# Antibody Fv variants against a DOD-type homing endonuclease domain-containing protein

The target is a DOD-type homing endonuclease domain-containing protein from Actinomycetes.

Target sequence: MFPQHGPGRKHLRKIELTDWQREIVAKYPEQLLRGLFHSDGCRFVNWASKPGRDKRYYYVRYLFSNKSDDIRNILTDALDLLGIAWRRPRWDHIAVSRKDAVGVLDGFVGPKS

Starting Fv, with heavy (HC) and light (LC) chains each numbered sequentially: VH: QVQLQESGPGLVKPSETLSLTCTVSGFLVSDHLWHWVRQAPGKGLEWLGVIFRYGNTYYNTPFTSRLTISVDTSKNQFSLKLSSVTAADTAVYYCARVDNQYFDHWGQGTLVTVSS VL: EIVLTQSPDFQSVTPKEKVTITCRASQSIGTVLHWYQQKPDQSPKLLIKHDSELASGIPSRFSGSGSGTDFTLTINSLEAEDAATYYCQQLKRLPITFGQGTKLEIK

Structure prediction before any mutation:
């Protein structure tokens, strides 16, 4: 990468970084998701209860937290490409909790040792 | 009921820009990945490119310098522009949706002929 | 780029016969391979998704099998309406690629 000096230098770097991001999403979406979830995400068991009931209902989810729009969009582009449903529970959070979607992620994210 | 419909000129002169629009109904264009695929007469299917939900694009290698895919959310449409066309760009052009890594919806296709 | 090579390019077949079409990938794609049927002047129609899952409304005479690099579409008892061109497609990674097509005609 050979950025040019001068007023367009920052713009040129952004364009080249965006192209690199597109190639990673296009060619290595599983490896990208594995890296992102291991860096800024987690897999955990969550629970909920229904009104008037004592019983808890357990479910598995992945949660990703990052304040960068670019990084969240890279994550969601890779999820979209792989057909993995996700939601945005907060502005800086991406969650995967549908059972089939979690199952797909489990196939390549795996636990951190 | 989900439908995709291609529209645009059926005849384009060499060296000019081929321009097509896909009108989406039944789904919001902002909620899915949208693709263009073409098929030259008597030939196989050739994937052109995709636009992701947030506006990122990826184009097939032969088209990276000539292809632009864009979205108009206010009209629920996405578009294709292919510059500097030749007779080799004569084809039926399809807009299509990918969900879960396969094409689950296709437009009817529109023939674009590149001829003097 | 993952190249998909179909065999045969063309086959003339008799109704009620078993037909086998193969698709070979230039590198492993797991089970991320899909099959489409295209009749003249029509858009492609999804037959098989993820190697072996029938799409909605597809007759059970169609089946798919394989994994990795070698995939097979089978029509167990050919019907006259199955005369069409068949394509395999992958999206293990971009760019999306299709096989070159297999045209089936009825004798």
């Amino acid at each position: 990468m050979f950025p040019q000096h001068g007023p367009g230098r920052k713009h040129l770097r952004k364009i080249e970084l965006t192209d690199w991001q597109r190639e990673i999403v296009a060619k290595y979406p599983e490896q990208l998701l594995r890296g992102l979830f291991h860096s800024d995400g987690c897999r955990f068991v969550n629970w909920a209860s229904k009104p008037g009931r004592d019983k808890r209902y357990y479910y598995v989810r992945y949660l990703f937290s990052n304040k960068s729009d670019d990084i969240r969009n890279i994550l969601t582009d890779a999820l979209d490409l792989l057909g993995i449903a996700w939601r945005r529970p907060r502005w800086d959070h991406i969650a995967v909790s549908r059972k089939d979607a979690v199952g797909v992620l489990d196939g390549f994210v795996g636990p951190k040792s | 009921q989900v439908q995709l419909q291609e529209s645009g000129p059926g005849l384009v002169k060499p060296s000019e820009t081929l321009s097509l629009t896909c009108t989406v109904s039944g789904f919001l264009v902002s909620d899915h990945l949208w693709h263009w695929v073409r098929q030259a007469p008597g030939k196989g299917l050739e994937w052109l490119g995709v636009i992701f939900r947030y506006g990122n694009t990826y184009y097939n290698t032969p088209f990276t310098s000539r292809l632009t895919i864009s979205v108009d959310t206010s009209k629920n449409q996405f578009s294709l522009k292919l510059s500097s066309v030749t007779a080799a760009d004569t084809a039926v052009y399809y807009c299509a949706r990918v969900d879960n890594q396969y094409f689950d919806h296709w437009g009817q296709g529109t023939l674009v002929t590149v001829s003097s | 780029e993952i190249v998909l090579t179909q065999s045969p390019d063309f086959q003339s077949v008799t109704p009620k016969e078993k037909v086998t079409i193969t698709c070979r990938a230039s590198q492993s794609i797991g089970t991320v391979l899909h099959w489409y049927q295209q009749k003249p002047d029509q858009s492609p129609k999804l037959l098989i998704k993820h190697d072996s899952e029938l799409a909605s409304g597809i007759p059970s005479r169609f089946s798919g099998s394989g994994s990795g690099t070698d995939f097979t579409l089978t029509i167990n008892s050919l019907e006259a309406e199955d005369a069409a061109t068949y394509y395999c497609q992958q999206l293990k990674r971009l760019p999306i690629t299709f096989g070159q097509g297999t045209k089936l005609e009825i004798k």

All structures and binding outcomes here are predictions, with no measurements behind them.

## HC Y58V

HC Y58, in CDR-H2, rests against target A26. After Y58V, the binder shows a large predicted loss in affinity relative to the parent, here the starting design. No reliable pose emerges; valine probably cannot match the ring's reach to the target helix.

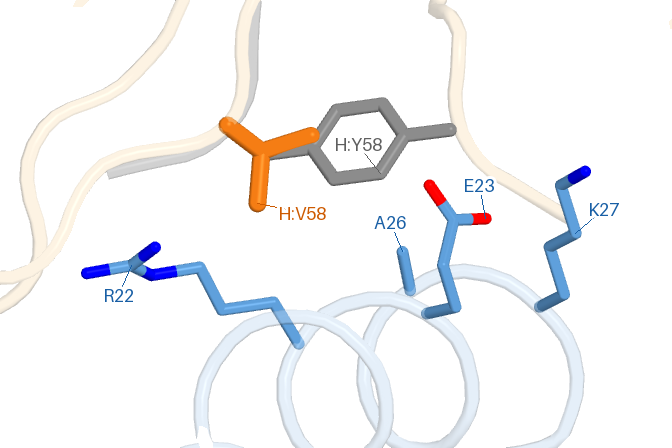
HC Y58V on the parent's pose, with the old side chain gray, the new one orange, and target R22 and A26 blue. Dashes in these pictures mark polar contacts in a single prediction; some don't hold up in repeat predictions, and the text doesn't count them.

## HC N56Q

HC N56, in CDR-H2, hydrogen-bonds to target D77. For N56Q, the computed verdict is strongly unfavorable. The candidate cannot be placed with confidence. Glutamine keeps the amide, so its extra length is the likely problem.

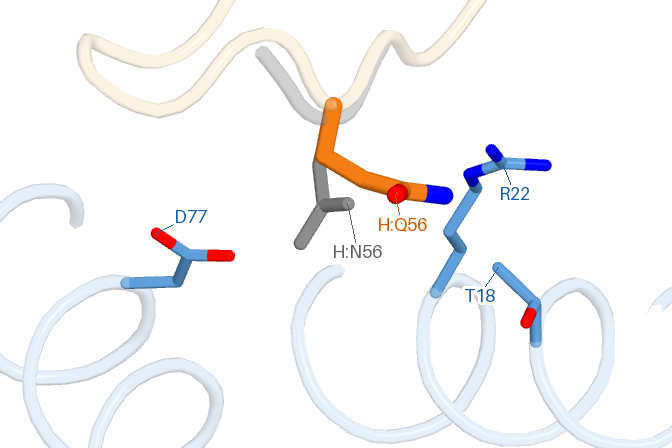
HC N56Q on the parent's pose, near target R22 and D77.

## HC F52Y

HC F52, in CDR-H2, lies against target V25 and D77. Grafting F52Y onto the parent greatly loosens its modelled grip. The binding mode becomes uncertain, perhaps because there is no room for the added hydroxyl.

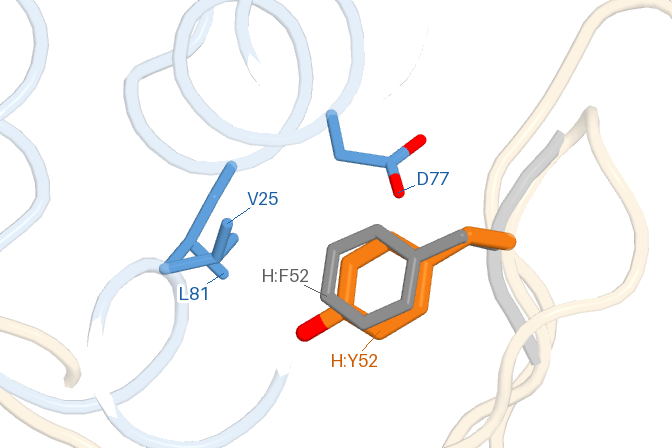
HC F52Y on the parent's pose, with target V25, D77 and L81.

## HC Q101F

HC Q101, in CDR-H3, contacts target L82. With Q101F installed, the candidate is expected to be a far inferior binder. No dependable complex results, suggesting that a rigid ring fits poorly even beside a nonpolar partner.

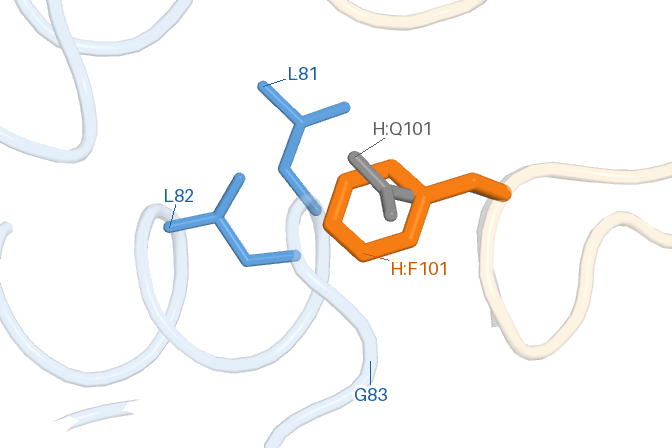
HC Q101F on the parent's pose, beside target L81, L82 and G83.

## LC L94R

LC L94, in CDR-L3, touches target A26 and L81 and shares a backbone hydrogen bond with A26. The short version for L94R: much worse predicted binding. The pose is unresolved; a long, charged side chain probably suits this nonpolar patch badly.

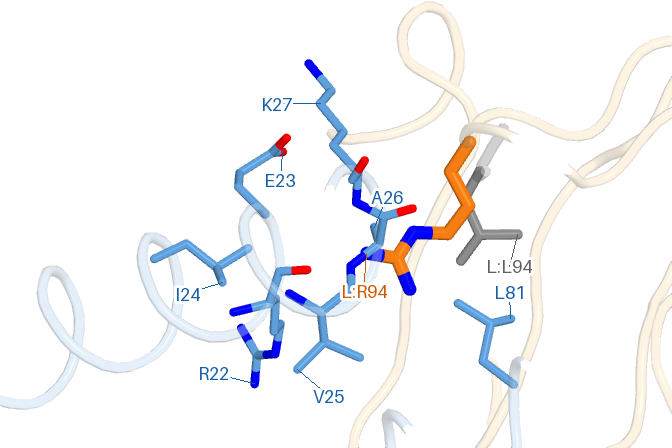
LC L94R on the parent's pose, with target A26, K27 and L81.

## HC N56E

This change puts an acid in place of the HC amide that bonds to target D77. The N56E mutant is predicted to bind far less avidly than the parent. It has no trustworthy pose. Charge repulsion may contribute, but the similar result with neutral glutamine points to length.

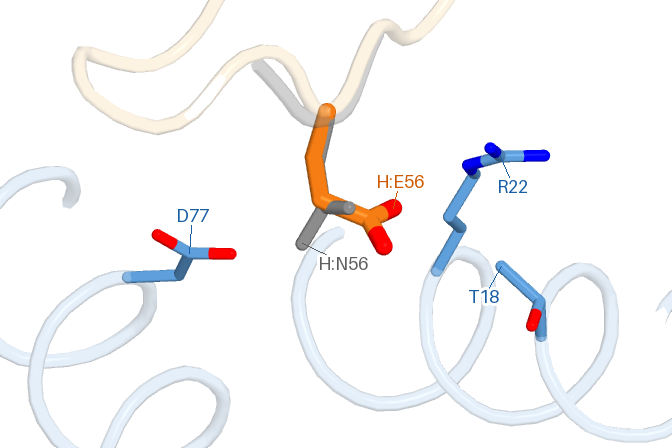
HC N56E on the parent's pose, near target R22 and D77.

## HC L33Q

HC L33, in CDR-H1, leans on target D80. After L33Q, predicted affinity falls below the parent's. Glutamine only grazes target D80 and L81, apparently taking up space without fitting closely.

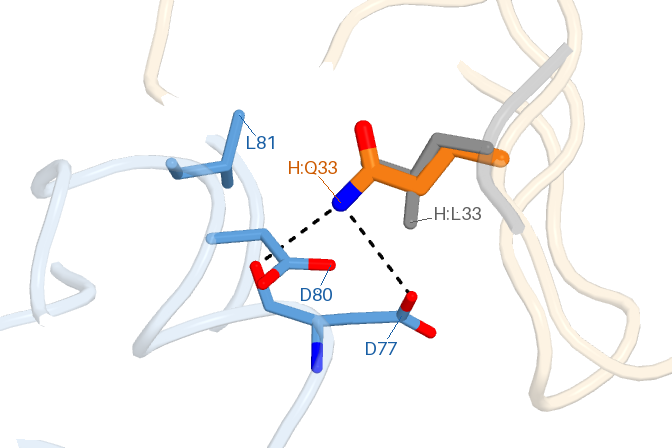
HC L33Q with the parent overlaid on the new pose, showing target D77, D80 and L81.

## LC L94F

This candidate swaps the LC leucine against target A26 and L81 for an aromatic. The modelled verdict on L94F is strongly unfavorable, with no convincing pose. Taken with arginine, this suggests that size matters here and nonpolar character is not enough.

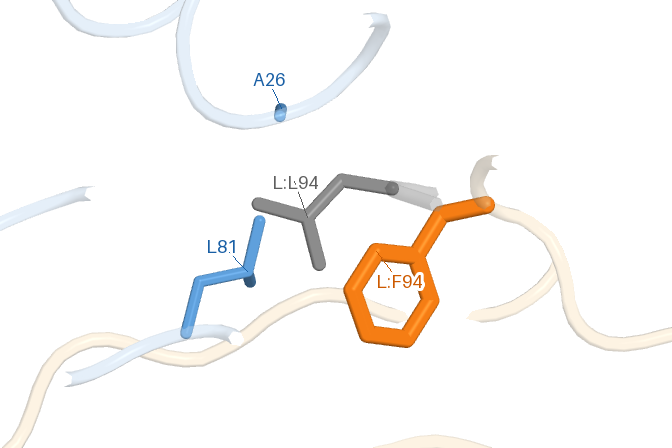
LC L94F with target A26 and L81.

## HC L33V

Here the HC leucine on target D80 becomes shorter and beta-branched. Grafting L33V onto the parent loosens its predicted grip. The pose shifts, and valine only brushes target D77. HC N56 loses its hydrogen bond to D77, and LC L91 loses contact with target L81. Branching next to the backbone may disturb how the Fv sits.

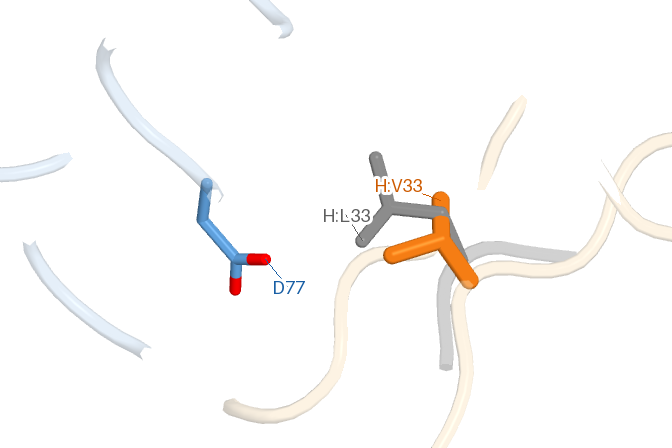
HC L33V with the parent overlaid on the new pose, showing target D77.

## HC L33A

The same leucine against target D80 is cut back to a methyl group. With L33A installed, the candidate is a superior binder in the model and becomes the parent.

Alanine still touches D80, and the new contacts arise in CDR-H3. HC D99 forms a salt bridge with target R98, though it also nears the like charge of target D100. HC N100 gains a backbone hydrogen bond with target G83. The small side chain plausibly lets the neighboring loop settle against the target.

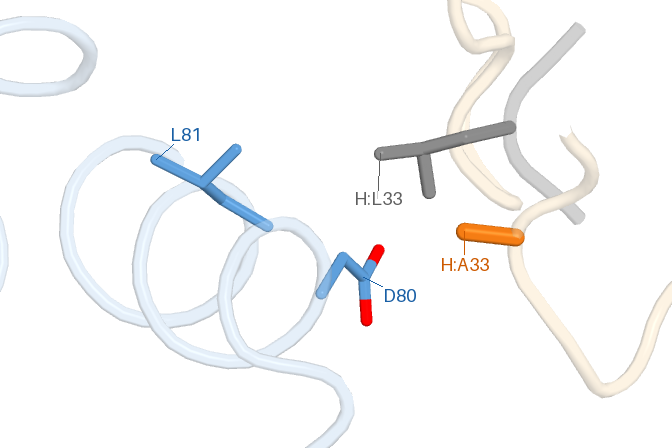
HC L33A with target D80 and L81.

## HC R53F

HC R53, in CDR-H2, lies against target W86. In short, R53F gives much worse predicted binding. No reliable pose remains. A ring apparently cannot replace the flexible, positive arginine near acidic target D80.

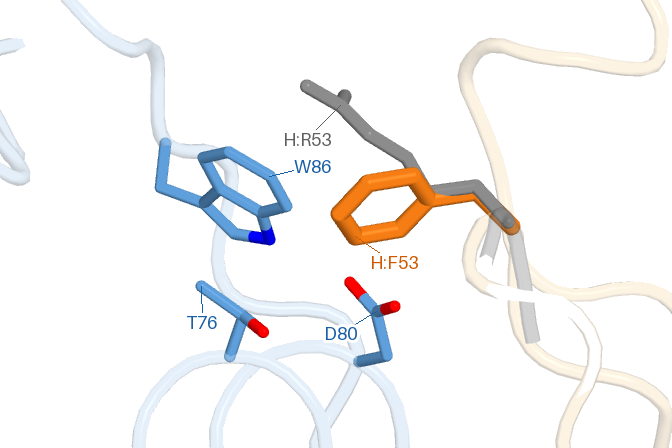
HC R53F on the parent's pose, with target T76, D80 and W86.

## LC K92R

LC K92, in CDR-L3, rests on target E30 and forms a salt bridge with it. The K92R mutant is expected to bind far less avidly than the parent. Its placement is uncertain. The charge is preserved, so the bulkier guanidinium group may be responsible.

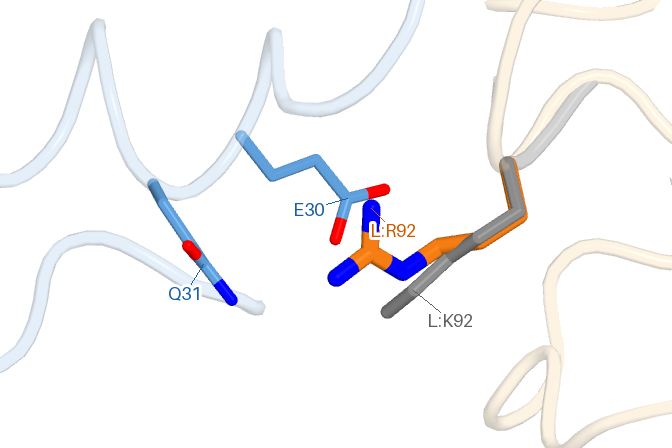
LC K92R on the parent's pose, near target E30 and Q31.

## HC Q101M

In the current parent, HC Q101 hydrogen-bonds to target E30, contacts target L82 and V104, and shares a backbone hydrogen bond with L82. After Q101M, the binder shows a predicted gain in affinity, and the change is carried forward.

Methionine gives up the E30 bond but keeps the rest, while HC Y58 gains a hydrogen bond to the backbone of target R22. A flexible nonpolar chain probably suits L82 and V104 better than an amide or a stiff ring does.

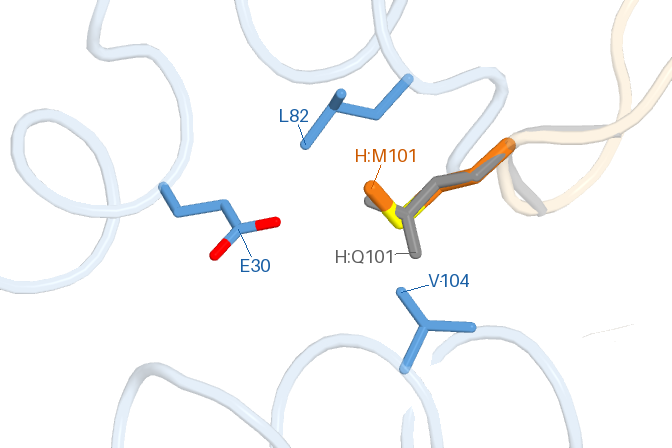
HC Q101M with target E30, L82 and V104.

## HC V98W

HC V98, in CDR-H3, only skims target L81, L82 and G83. For V98W, the computed verdict is strongly unfavorable. Tryptophan reaches L81, but the pose shifts. HC A33 leaves target D80, and HC Y58 trades its R22 hydrogen bond and A26 contact for target D77. The bulk seems to push the Fv out of register.

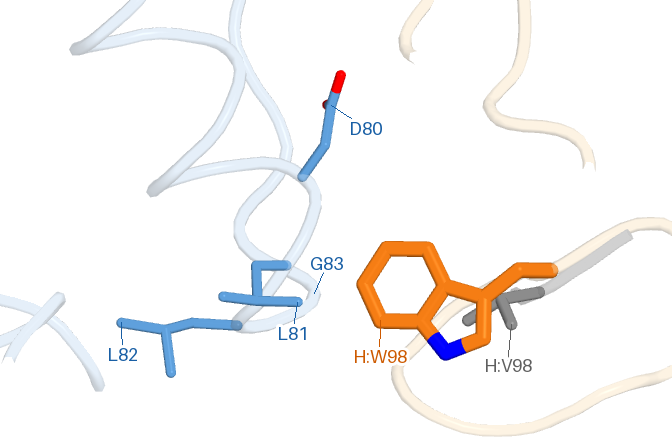
HC V98W with the parent overlaid on the new pose, showing target D80 through G83.

## HC N56D

The HC asparagine bonded to target D77 becomes an acid of similar size. Grafting N56D onto the parent leaves its modelled grip about the same, and the parent is retained. The hydrogen bond gives way to like charges close together, so the contacts do not explain the tolerance. Length appears to matter more than charge here.

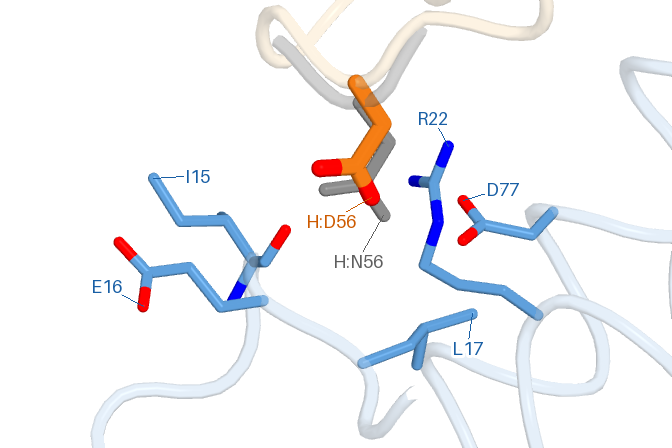
HC N56D with target L17, R22 and D77.

## HC N100D

HC N100, in CDR-H3, makes backbone hydrogen bonds with target L82 and G83, hydrogen-bonds to target D100, and sits against that residue and target V104. With N100D installed, the candidate is predicted to be a far inferior binder.

The pose shifts, leaving aspartate scarcely touching G83. HC A33 loses target D80, HC F52 loses target L81, and HC Y58 loses its bond to target R22. Repulsion from target D100 is a likely cause.

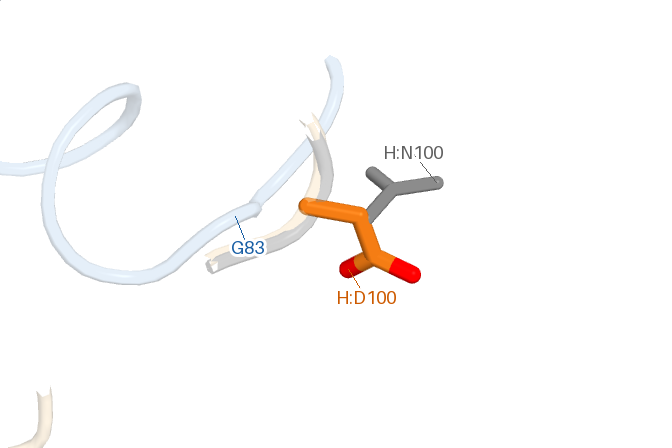
HC N100D with the parent overlaid on the new pose, showing target G83.

## HC F52L

In this parent, HC F52 contacts target D77 and L81. The short version for F52L: better predicted binding, and a new parent. Leucine keeps both contacts and adds target D80, although HC Y58 loses its bond to the target R22 backbone. A smaller aliphatic group may fit this helix more closely than either ring.

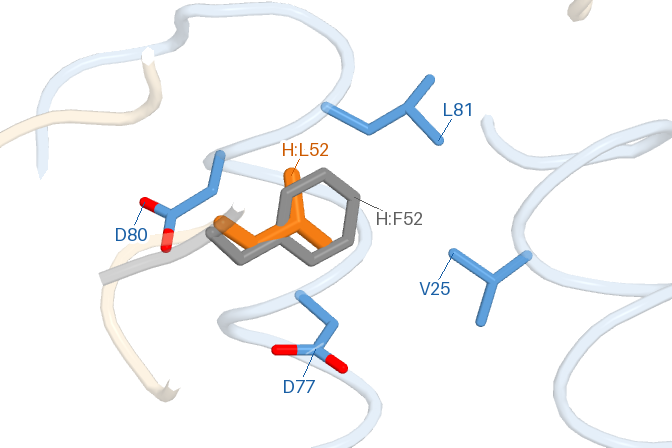
HC F52L with target V25, D77, D80 and L81.

## HC V98Y

HC V98 now makes only glancing contact with target L82 and G83. The V98Y mutant is predicted to bind far less avidly than the parent. Tyrosine meets target D80 in a different pose. As with tryptophan, the parent's arrangement probably has no room for a ring.

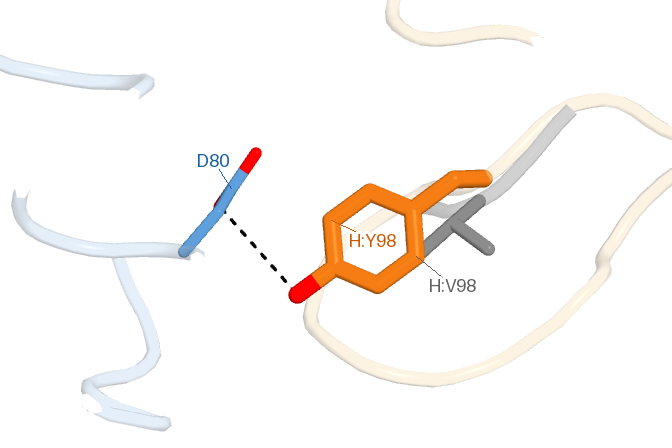
HC V98Y with the parent overlaid on the new pose, showing target D80.

## Final design: HC L33A, F52L and Q101M

The best design carries these three changes. It has a confidently modelled interface and is predicted to bind far better than the start.

Final sequence: VH: QVQLQESGPGLVKPSETLSLTCTVSGFLVSDHAWHWVRQAPGKGLEWLGVILRYGNTYYNTPFTSRLTISVDTSKNQFSLKLSSVTAADTAVYYCARVDNMYFDHWGQGTLVTVSS VL: EIVLTQSPDFQSVTPKEKVTITCRASQSIGTVLHWYQQKPDQSPKLLIKHDSELASGIPSRFSGSGSGTDFTLTINSLEAEDAATYYCQQLKRLPITFGQGTKLEIK

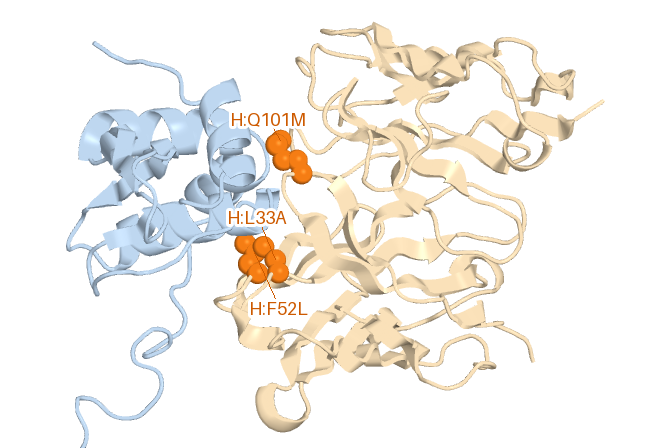
The final complex, with the target pale blue, the binder pale orange and the changed side chains as orange spheres.

## What the target wants from a binder

The predictions favor modestly sized nonpolar side chains against the target helix carrying D77, D80, L81 and L82: alanine at HC 33, leucine at HC 52 and LC 94, and flexible methionine at HC 101. They also favor keeping the HC Y58 ring against target R22, V25 and A26.

Around this core, they favor polar partners of the appropriate reach: HC R53 for target D80 and W86, LC K92 for target E30, and neutral HC N100 for target D100. HC 56, facing target D77, does best with a short side chain, asparagine or aspartate.

The changes to avoid, by these predictions, are aromatics at HC 53, 98 and 101, tyrosine at HC 52, longer residues at HC 56, and larger ones at LC 94. Glutamine or valine at HC 33, valine at HC 58 and aspartate at HC 100 also fare poorly, as does even the conservative arginine at LC 92.